# Refining a minibinder against a Rhodobacterales host attachment protein

Target, a host attachment protein or possibly one domain of it: MKQLVTWIVLANSREVSLAENRGPGKGVHLVEGQTWQAEPVELPRDEAGVGHSIAGPGKSAVEQKDPQHKAEMGLAKEVCDALAKAFTAKKFDRLILVAGPKMLGLLRSKIDDSLVPAIAGEIAKDLSAQPMDALERQIGEVIAV

Starting minibinder, 64 residues: PRVYVEVDKGRRAYLIIEEDGTQLIFPLPNVGDLSDEEWKKLAKEILKRFPKYRDVENITIIRN

The two are predicted to dock like this:
């Protein structure tokens, strides 16, 4: 069997979805039911008003933590854990990460070392809102689609 | 396109192809401290896979 299955991770700061290519000429298709969402985040400062409480950043940013960043880190970890399990179960052969630079950095920090050889490439751009035709063109820069 | 290898602290390295404001990034093996020529050799093995990039000669090594 020589058909390589490539999973494409399409991530932004709030949501991750999965697409798949099953070989040259087969195109790129969403994998239904494989989505992850960041934990809902409600910033206390949004309700109390505008950024004047952030004028003391050592207290607001550090002590309350950055809940949006925490949610993004949690999202990245959850996805990478799922990818590691799926790779061990032989559900895919190659991986492509597609995310803006910040989220891509989070994914890299959480990805298991065993997956690194399977990474066919990464695209440092948020393409999660793009139509499938545009996505296929961009993925075509990494693999034959 | 601008083609370079970025070597980060912690020994991760990446081949980066920058074109039209988008970066295509290919992880390189984590094999420790390599010379510039050794990094270029690894990068060229990846570039050979793609007809669009296989003839690229100018590969810059950027450390930290």
């Amino acid at each position: 069997m020589k058909q390589l299955v490539t999973w494409i991770v399409l991530a932004n700061s709030r949501e991750v979805s999965l697409a798949e290519n099953r070989g040259p000429g087969k195109g790129v298709h969403l994998v239904e039911g494989q989505t992850w969402q960041a934990e809902p985040v409600e910033l206390p400062r949004d309700e109390a008003g505008v950024g004047h409480s952030i004028a003391g950043p050592g207290k607001s940013a550090v002590e309350q933590k950055d809940p949006q960043h925490k949610a993004e880190m949690g999202l990245a970890k959850e996805v990478c854990d799922a990818l590691a399990k799926a790779f061990t179960a032989k559900k895919f052969d190659r991986l492509i990460l597609v995310a803006g630079p910040k989220m891509l950095g989070l994914l890299r920090s959480k990805i298991d070392d065993s997956l690194v050889p399977a990474i066919a490439g990464e695209i440092a751009k948020d393409l999660s809102a793009q139509p499938m035709d545009a996505l296929e063109r961009q993925i075509g820069e990494v693999i034959a689609v | 396109p601008r083609v370079y290898v970025e070597v980060d602290k912690g020994r991760r390295a990446y081949l980066i192809i920058e074109e039209d404001g988008t970066q295509l990034i290919f992880p390189l093996p984590n094999v420790g401290d390599l010379s510039d020529e050794e990094w270029k050799k690894l990068a060229k093995e990846i570039l050979k896979r793609f007809p669009k990039y296989r003839d690229v000669e100018n590969i810059t090594i950027i450390r930290n």

The site combines a target strand around Glu122 with neighbouring loops and helices. Residues numbered above 100 belong to the target, and all others named here to the binder.

Initially, the binder's third strand pairs with that strand through backbone hydrogen bonds, Gln23 to Ala124 and Ile25 to Glu122. From its second strand, Arg12 and Tyr14 reach Arg108, while a loop carrying Phe50, Lys52 and Tyr53 meets Glu141 and Val142.

All structures and binding outcomes here are computed predictions, not measurements. Each trial modifies the best design so far, called the reference.

## Trial 1

Problem: Would the Asp8→Glu variant be preferred over the starting design?

Solution: No, predicted binding is about the same. Neither acidic side chain holds a steady target contact from this first-strand position, and the reference stays.

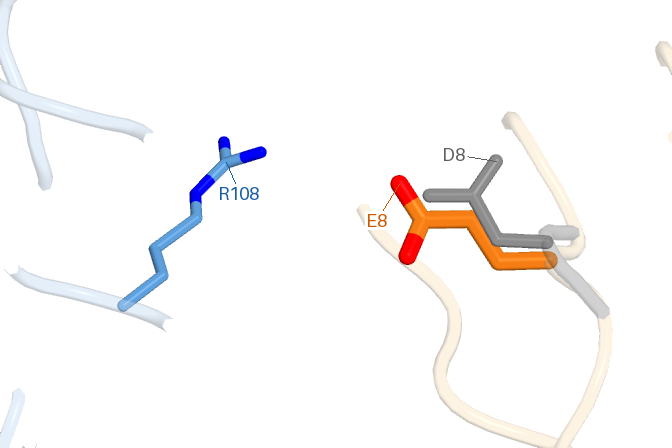
Asp8→Glu near target Arg108, with the old side chain gray, the new one orange and the target blue. Only one of the repeated predictions is pictured each time, with dashes for its possible hydrogen bonds; the discussion ignores those that don't recur across predictions.

## Trial 2

Problem: If we introduce Tyr14→Trp + Leu24→Glu + Pro27→Leu + Phe50→Leu, should we expect improvement?

Solution: No, expect a decline. In the reference, Tyr14 rests on Arg108, Leu24 on Ile123 and Glu141, Pro27 on Ile119, and Phe50 on Val142. The variant cannot be placed reliably, so repulsion between Glu24 and Glu141 is only one possible cause.

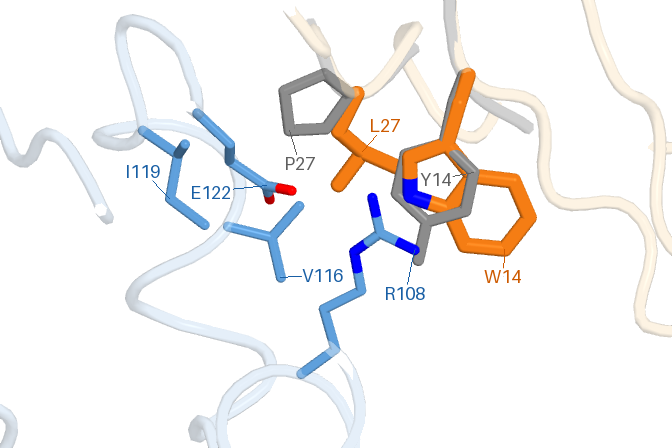
Pro27→Leu and Tyr14→Trp, overlaid on the earlier pose beside target Arg108, Val116 and Ile119.

## Trial 3

Problem: Is Leu24→His + Ile25→Val + Phe26→His expected to increase affinity?

Solution: No, a decrease is expected. The original third-strand residues cover the target from Ala120 to Ile123. Two polar histidines and a smaller valine may weaken that packing, although the variant's pose is uncertain.

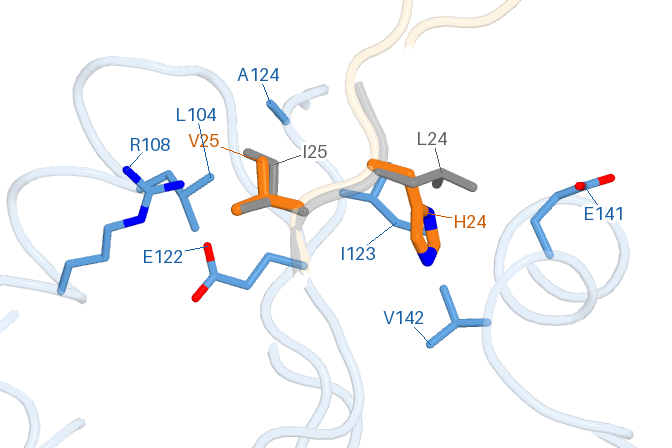
Ile25→Val and Leu24→His, overlaid on the earlier pose near target Arg108, Glu122 and Ile123.

## Trial 4

Problem: Should the Arg11→Gly + Glu57→Arg + Thr60→Glu variant bind worse than the reference?

Solution: No, it is predicted to bind about as well. These positions, in the second strand, a loop and the fourth strand, make no lasting target contact before or after, which may explain why their charges matter little. The starting design remains the reference.

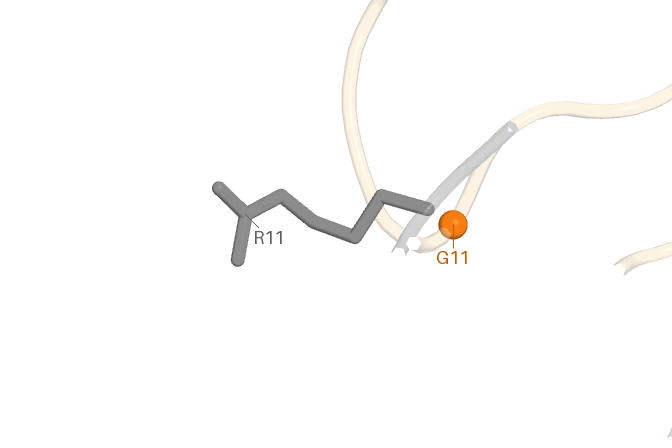
Arg11→Gly, with no target residue near enough to draw.

## Trial 5

Problem: Would Trp39→Tyr + Ile46→Val + Phe50→Lys be preferred for engaging the target?

Solution: Yes, it is predicted to bind better and becomes the reference. Where Phe50 lay against Val142, Lys50 donates a hydrogen bond to that residue's backbone. Meanwhile, Glu141 loses its salt bridge to Lys52 and its hydrogen bond to Tyr53. The new bond may help, but the helix replacements at 39 and 46, though off the interface, could also contribute.

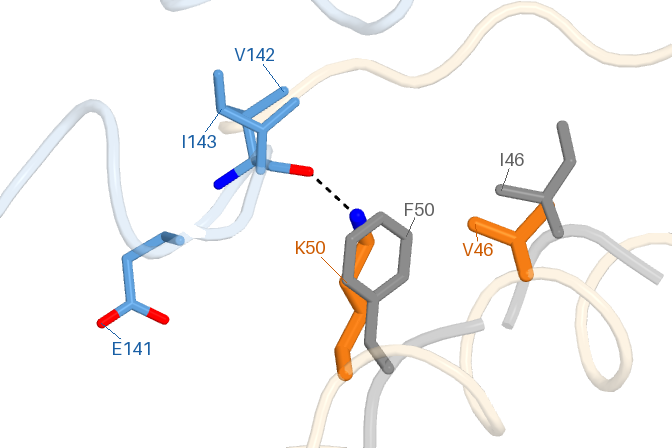
Phe50→Lys and Ile46→Val, with target Glu141, Val142 and Ile143.

## Trial 6

Problem: With Tyr14→Trp + Phe26→Gly + Pro27→Ile, should we expect the binder to improve?

Solution: No, expect a steep decline. The replaced residues contact Arg108, Val142 and Ile119, respectively. Glycine removes an aromatic side chain and, together with the loss of proline, may loosen the pairing strand. No dependable pose is available to confirm this.

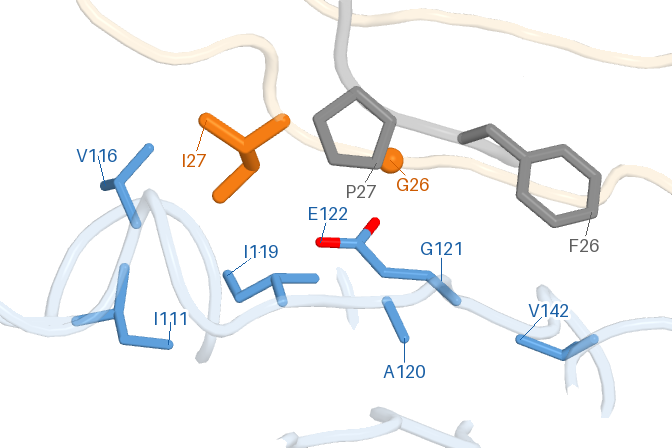
Pro27→Ile and Phe26→Gly, with target Ile119, Gly121 and Val142.

## Trial 7

Problem: Is Thr22→Val expected to raise affinity?

Solution: No, little change is expected, and Thr22 stays. Both similarly shaped side chains lean on Lys125 from the third strand, suggesting that the threonine hydroxyl adds little.

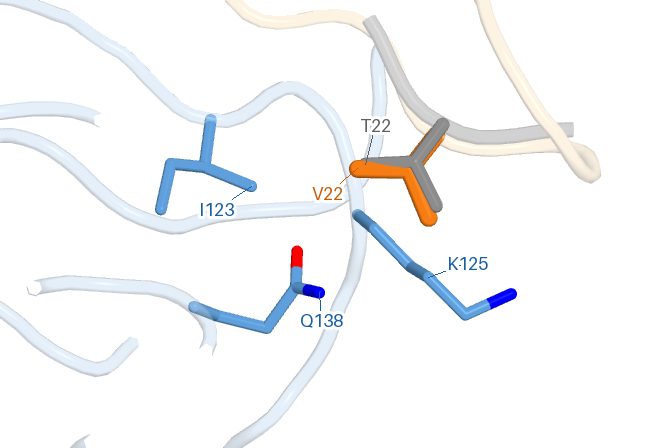
Thr22→Val beside target Ile123, Lys125 and Gln138.

## Trial 8

Problem: Should Leu24→Tyr + Ile25→Val + Lys50→His weaken binding?

Solution: Yes, predicted binding is worse, so the reference stands. Tyr24 keeps leucine's packing partners and adds a hydrogen bond to Gln138, while Val25 preserves the contacts with Glu122. His50 rests against Val142 without lysine's bond to its backbone. These contacts do not clearly explain the decline, and an added hydrogen bond evidently guarantees no gain.

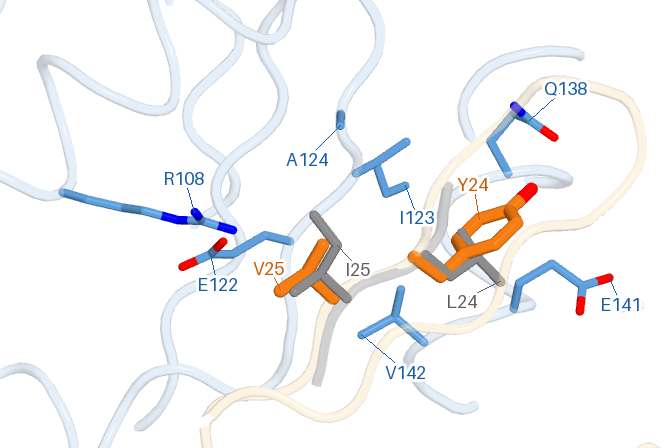
Leu24→Tyr and Ile25→Val, with target Glu122, Ile123, Gln138 and Glu141.

## Trial 9

Problem: Would the Ile25→Ser variant be preferred over the reference?

Solution: Yes, modelled binding improves, and Ser25 is carried forward. Isoleucine pressed against Glu122; serine keeps the backbone pairing and adds hydrogen bonds to Arg108 and Glu122. A small hydroxyl group probably suits these charged neighbours better than a hydrocarbon does.

Elsewhere, Pro27 gains contact with Val116, while packing is lost between Thr22 and Lys125, Leu24 and Glu141, and Phe26 and Val142.

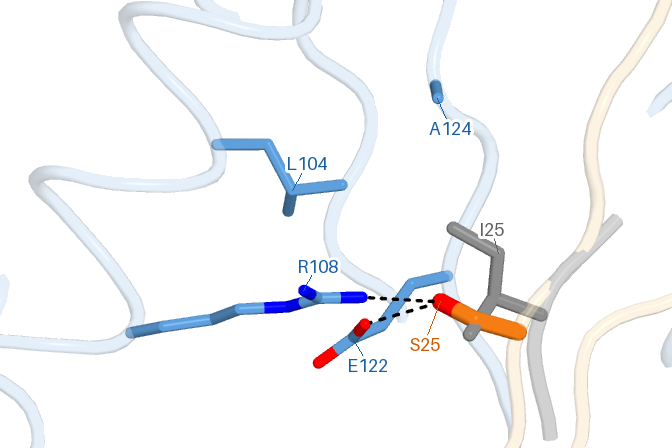
Ile25→Ser among target Leu104, Arg108, Glu122 and Ala124.

## Trial 10

Problem: If we introduce Arg12→Phe + Tyr14→Gln + Leu24→Arg + Ser25→Lys, should the binder improve?

Solution: No, expect a large decline. Phenylalanine cannot reproduce Arg12's salt bridge with Asp113 or its hydrogen bond to the Arg108 backbone. Lys25 would also bring positive charge near Arg108. Both explanations are tentative, since the variant has no trustworthy pose.

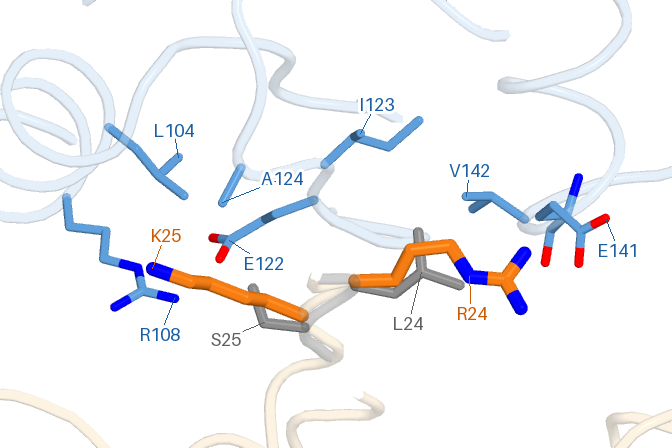
Ser25→Lys and Leu24→Arg, overlaid on the earlier pose near target Arg108, Glu122 and Ile123.

## Trial 11

Problem: Is Arg12→Ser + Tyr14→Asp + Gln23→Glu + Tyr53→His expected to increase affinity?

Solution: No, a large decrease is expected. In the reference, Arg12 pairs with Asp113, Tyr14 lies against Arg108, Gln23 meets Ala124, and Tyr53 only grazes Glu141. Shortening residues 12 and 14 plausibly costs the second strand its grip, though the new contacts are unresolved.

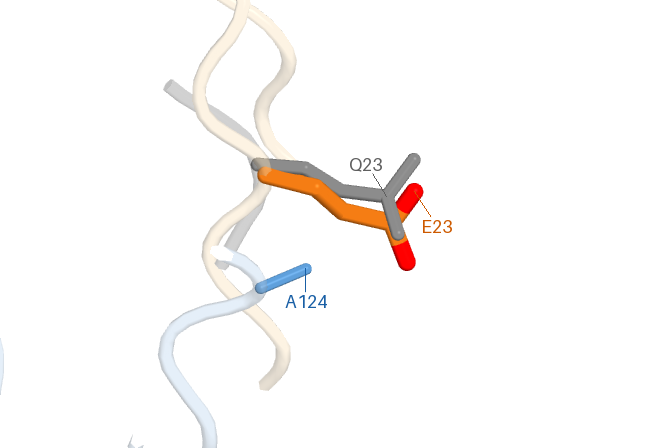
Gln23→Glu beside target Ala124.

## Trial 12

Problem: Should the Asp8→Glu + Thr22→Val + Lys50→His variant bind worse than the reference?

Solution: No, it is predicted to bind better, and all three replacements are kept. Glu8 has no steady partner, and residue 22 only brushes the target before and after. His50 trades a hydrogen bond to the Val142 backbone for packing, and Arg12 loses its bond to Arg108.

The contacts leave this gain unexplained. The first two replacements were each neutral in earlier designs, but that does not isolate His50 here.

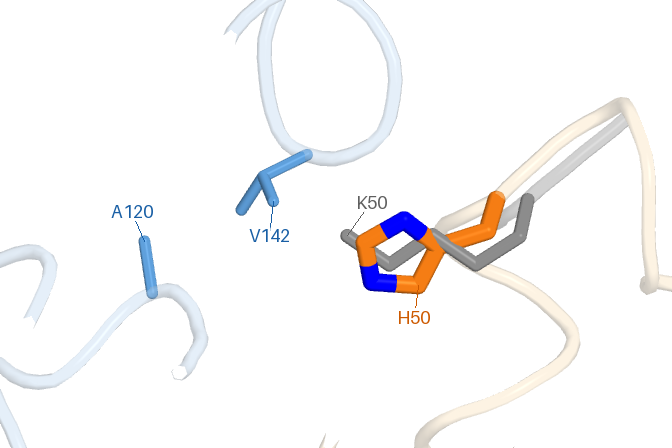
Lys50→His, with target Ala120 and Val142.

## Trial 13

Problem: Would Tyr14→Leu + Gln23→Tyr + Leu24→Tyr be preferred for engaging the target?

Solution: No, the reference is predicted to bind far better. The variant removes the ring lying on Arg108 and puts bulky rings where Gln23 and Leu24 meet Ala124 and Ile123. Crowding of the paired strands is possible, but its placement is too uncertain to tell.

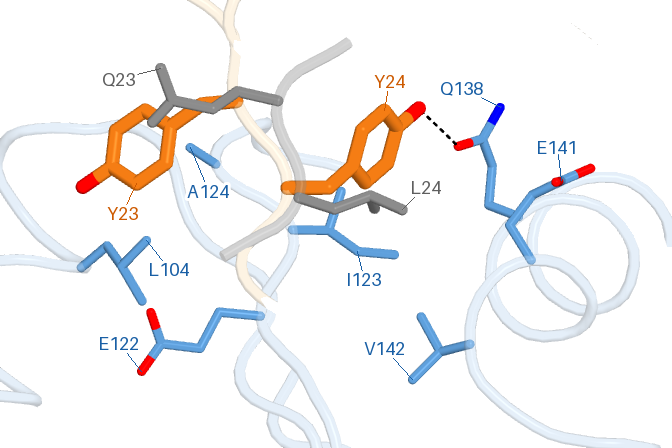
Leu24→Tyr and Gln23→Tyr, with target Ile123, Ala124 and Glu141.

## Trial 14

Problem: With Tyr4→Phe + Arg11→Gly + Leu24→Met + Asn58→Asp, should we expect improvement?

Solution: Yes, improvement is expected, and this becomes the reference. Leu24 lay against Ile123, whereas the flexible Met24 lies against Glu141. Positions 4, 11 and 58 still lack steady target contacts.

Elsewhere, Glu8 gains a salt bridge with Arg108, and Arg12 bonds to the backbones of Arg108 and Ile111. Gln23 loses its packing against Ala124, and Lys52 its salt bridge to Glu141, which had re-formed. The binder may be settling differently, but no single replacement can take the credit.

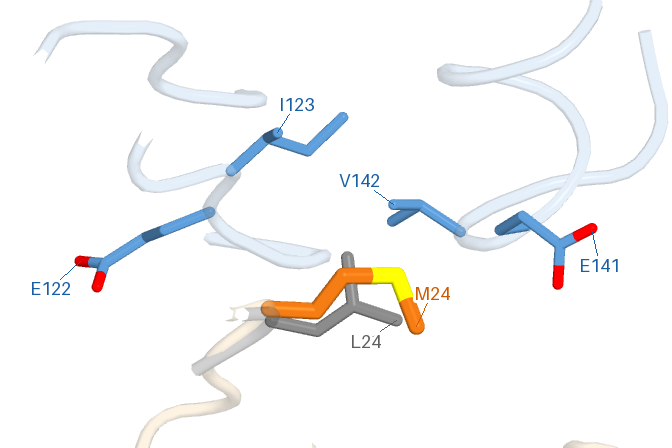
Leu24→Met among target Glu122, Ile123, Glu141 and Val142.

## Trial 15

Problem: Is Gln23→Tyr + Met24→Trp + Lys52→Gln expected to raise affinity?

Solution: No, a sharp drop is expected. Lys52 hardly reaches Glu141, whereas Met24 rests on it and Gln23 pairs with Ala124. Two large aromatic residues may fit this strand poorly, although no reliable pose shows how.

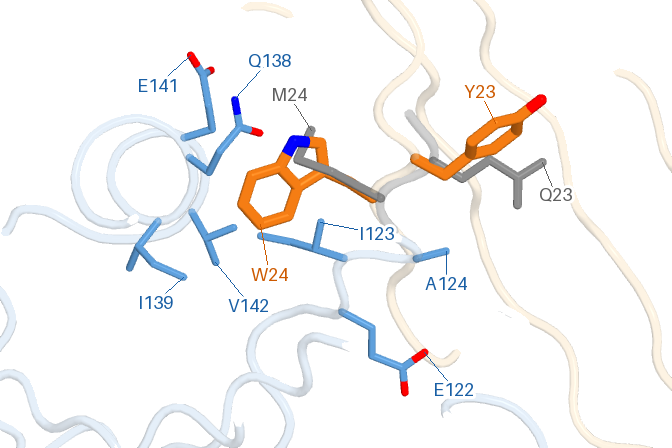
Met24→Trp and Gln23→Tyr, with target Ile123, Ala124 and Glu141.

## Trial 16

Problem: Should Met24→Leu + Ser25→Ile + His50→Leu + Thr60→Asp weaken binding?

Solution: Yes, predicted binding is far worse. Ile25 keeps the strand pairing but lacks serine's additional hydrogen bonds. Leu50 merely skims Glu141 and Val142, both of which histidine engaged. Leu24 returns to Ile123, and position 60 stays off the interface.

Arg12 also loses its bonds to the target backbone and Pro27 leaves Val116, although Lys52 regains its salt bridge. Given trial 9, losing serine probably explains part of the decline.

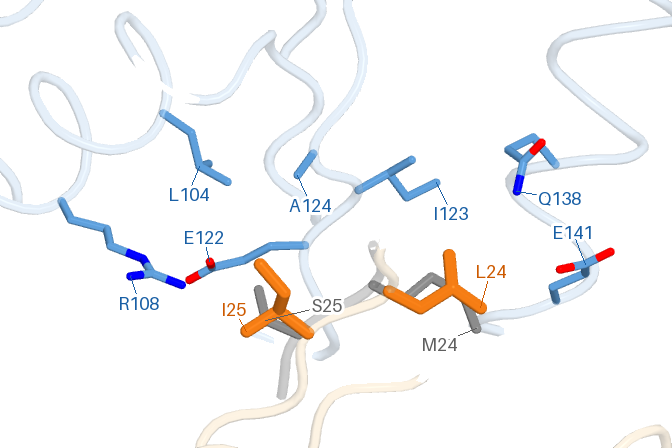
Ser25→Ile and Met24→Leu, with target Arg108, Glu122, Ile123 and Glu141.

## What this target wants

The best design comes from trial 14. It has a confidently modelled interface and is predicted to bind far better than the start.

Final sequence: PRVFVEVEKGGRAYLIIEEDGVQMSFPLPNVGDLSDEEYKKLAKEVLKRHPKYRDVEDITIIRN

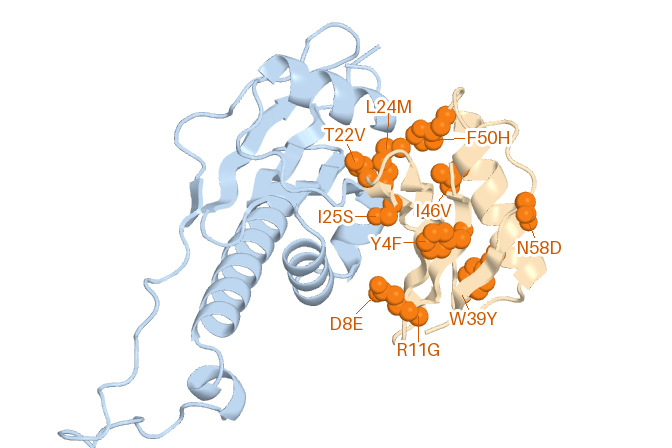
The final complex, with the target pale blue, the binder pale orange and side chains that differ from the start as orange spheres.

The predictions favor a binder strand paired through positions 23 and 25 with target Ala124 and Glu122. The clearest preference is for small, polar serine at 25, bonding to Arg108 and Glu122.

Other preferences rest on grouped replacements. Around target Arg108, the best design has an acid at 8, tyrosine at 14, and an arginine at 12 that also reaches Asp113. Phe26 covers Gly121, and Pro27 meets hydrophobic Val116 and Ile119. Flexible, nonpolar Met24 lies against Glu141, while His50 both bonds to that residue's backbone and contacts Val142. Position 22 accepts threonine or valine.

The predictions disfavor combinations that remove Arg12, Tyr14, Phe26 or Pro27, replace Gln23, or put charged or aromatic side chains at 24.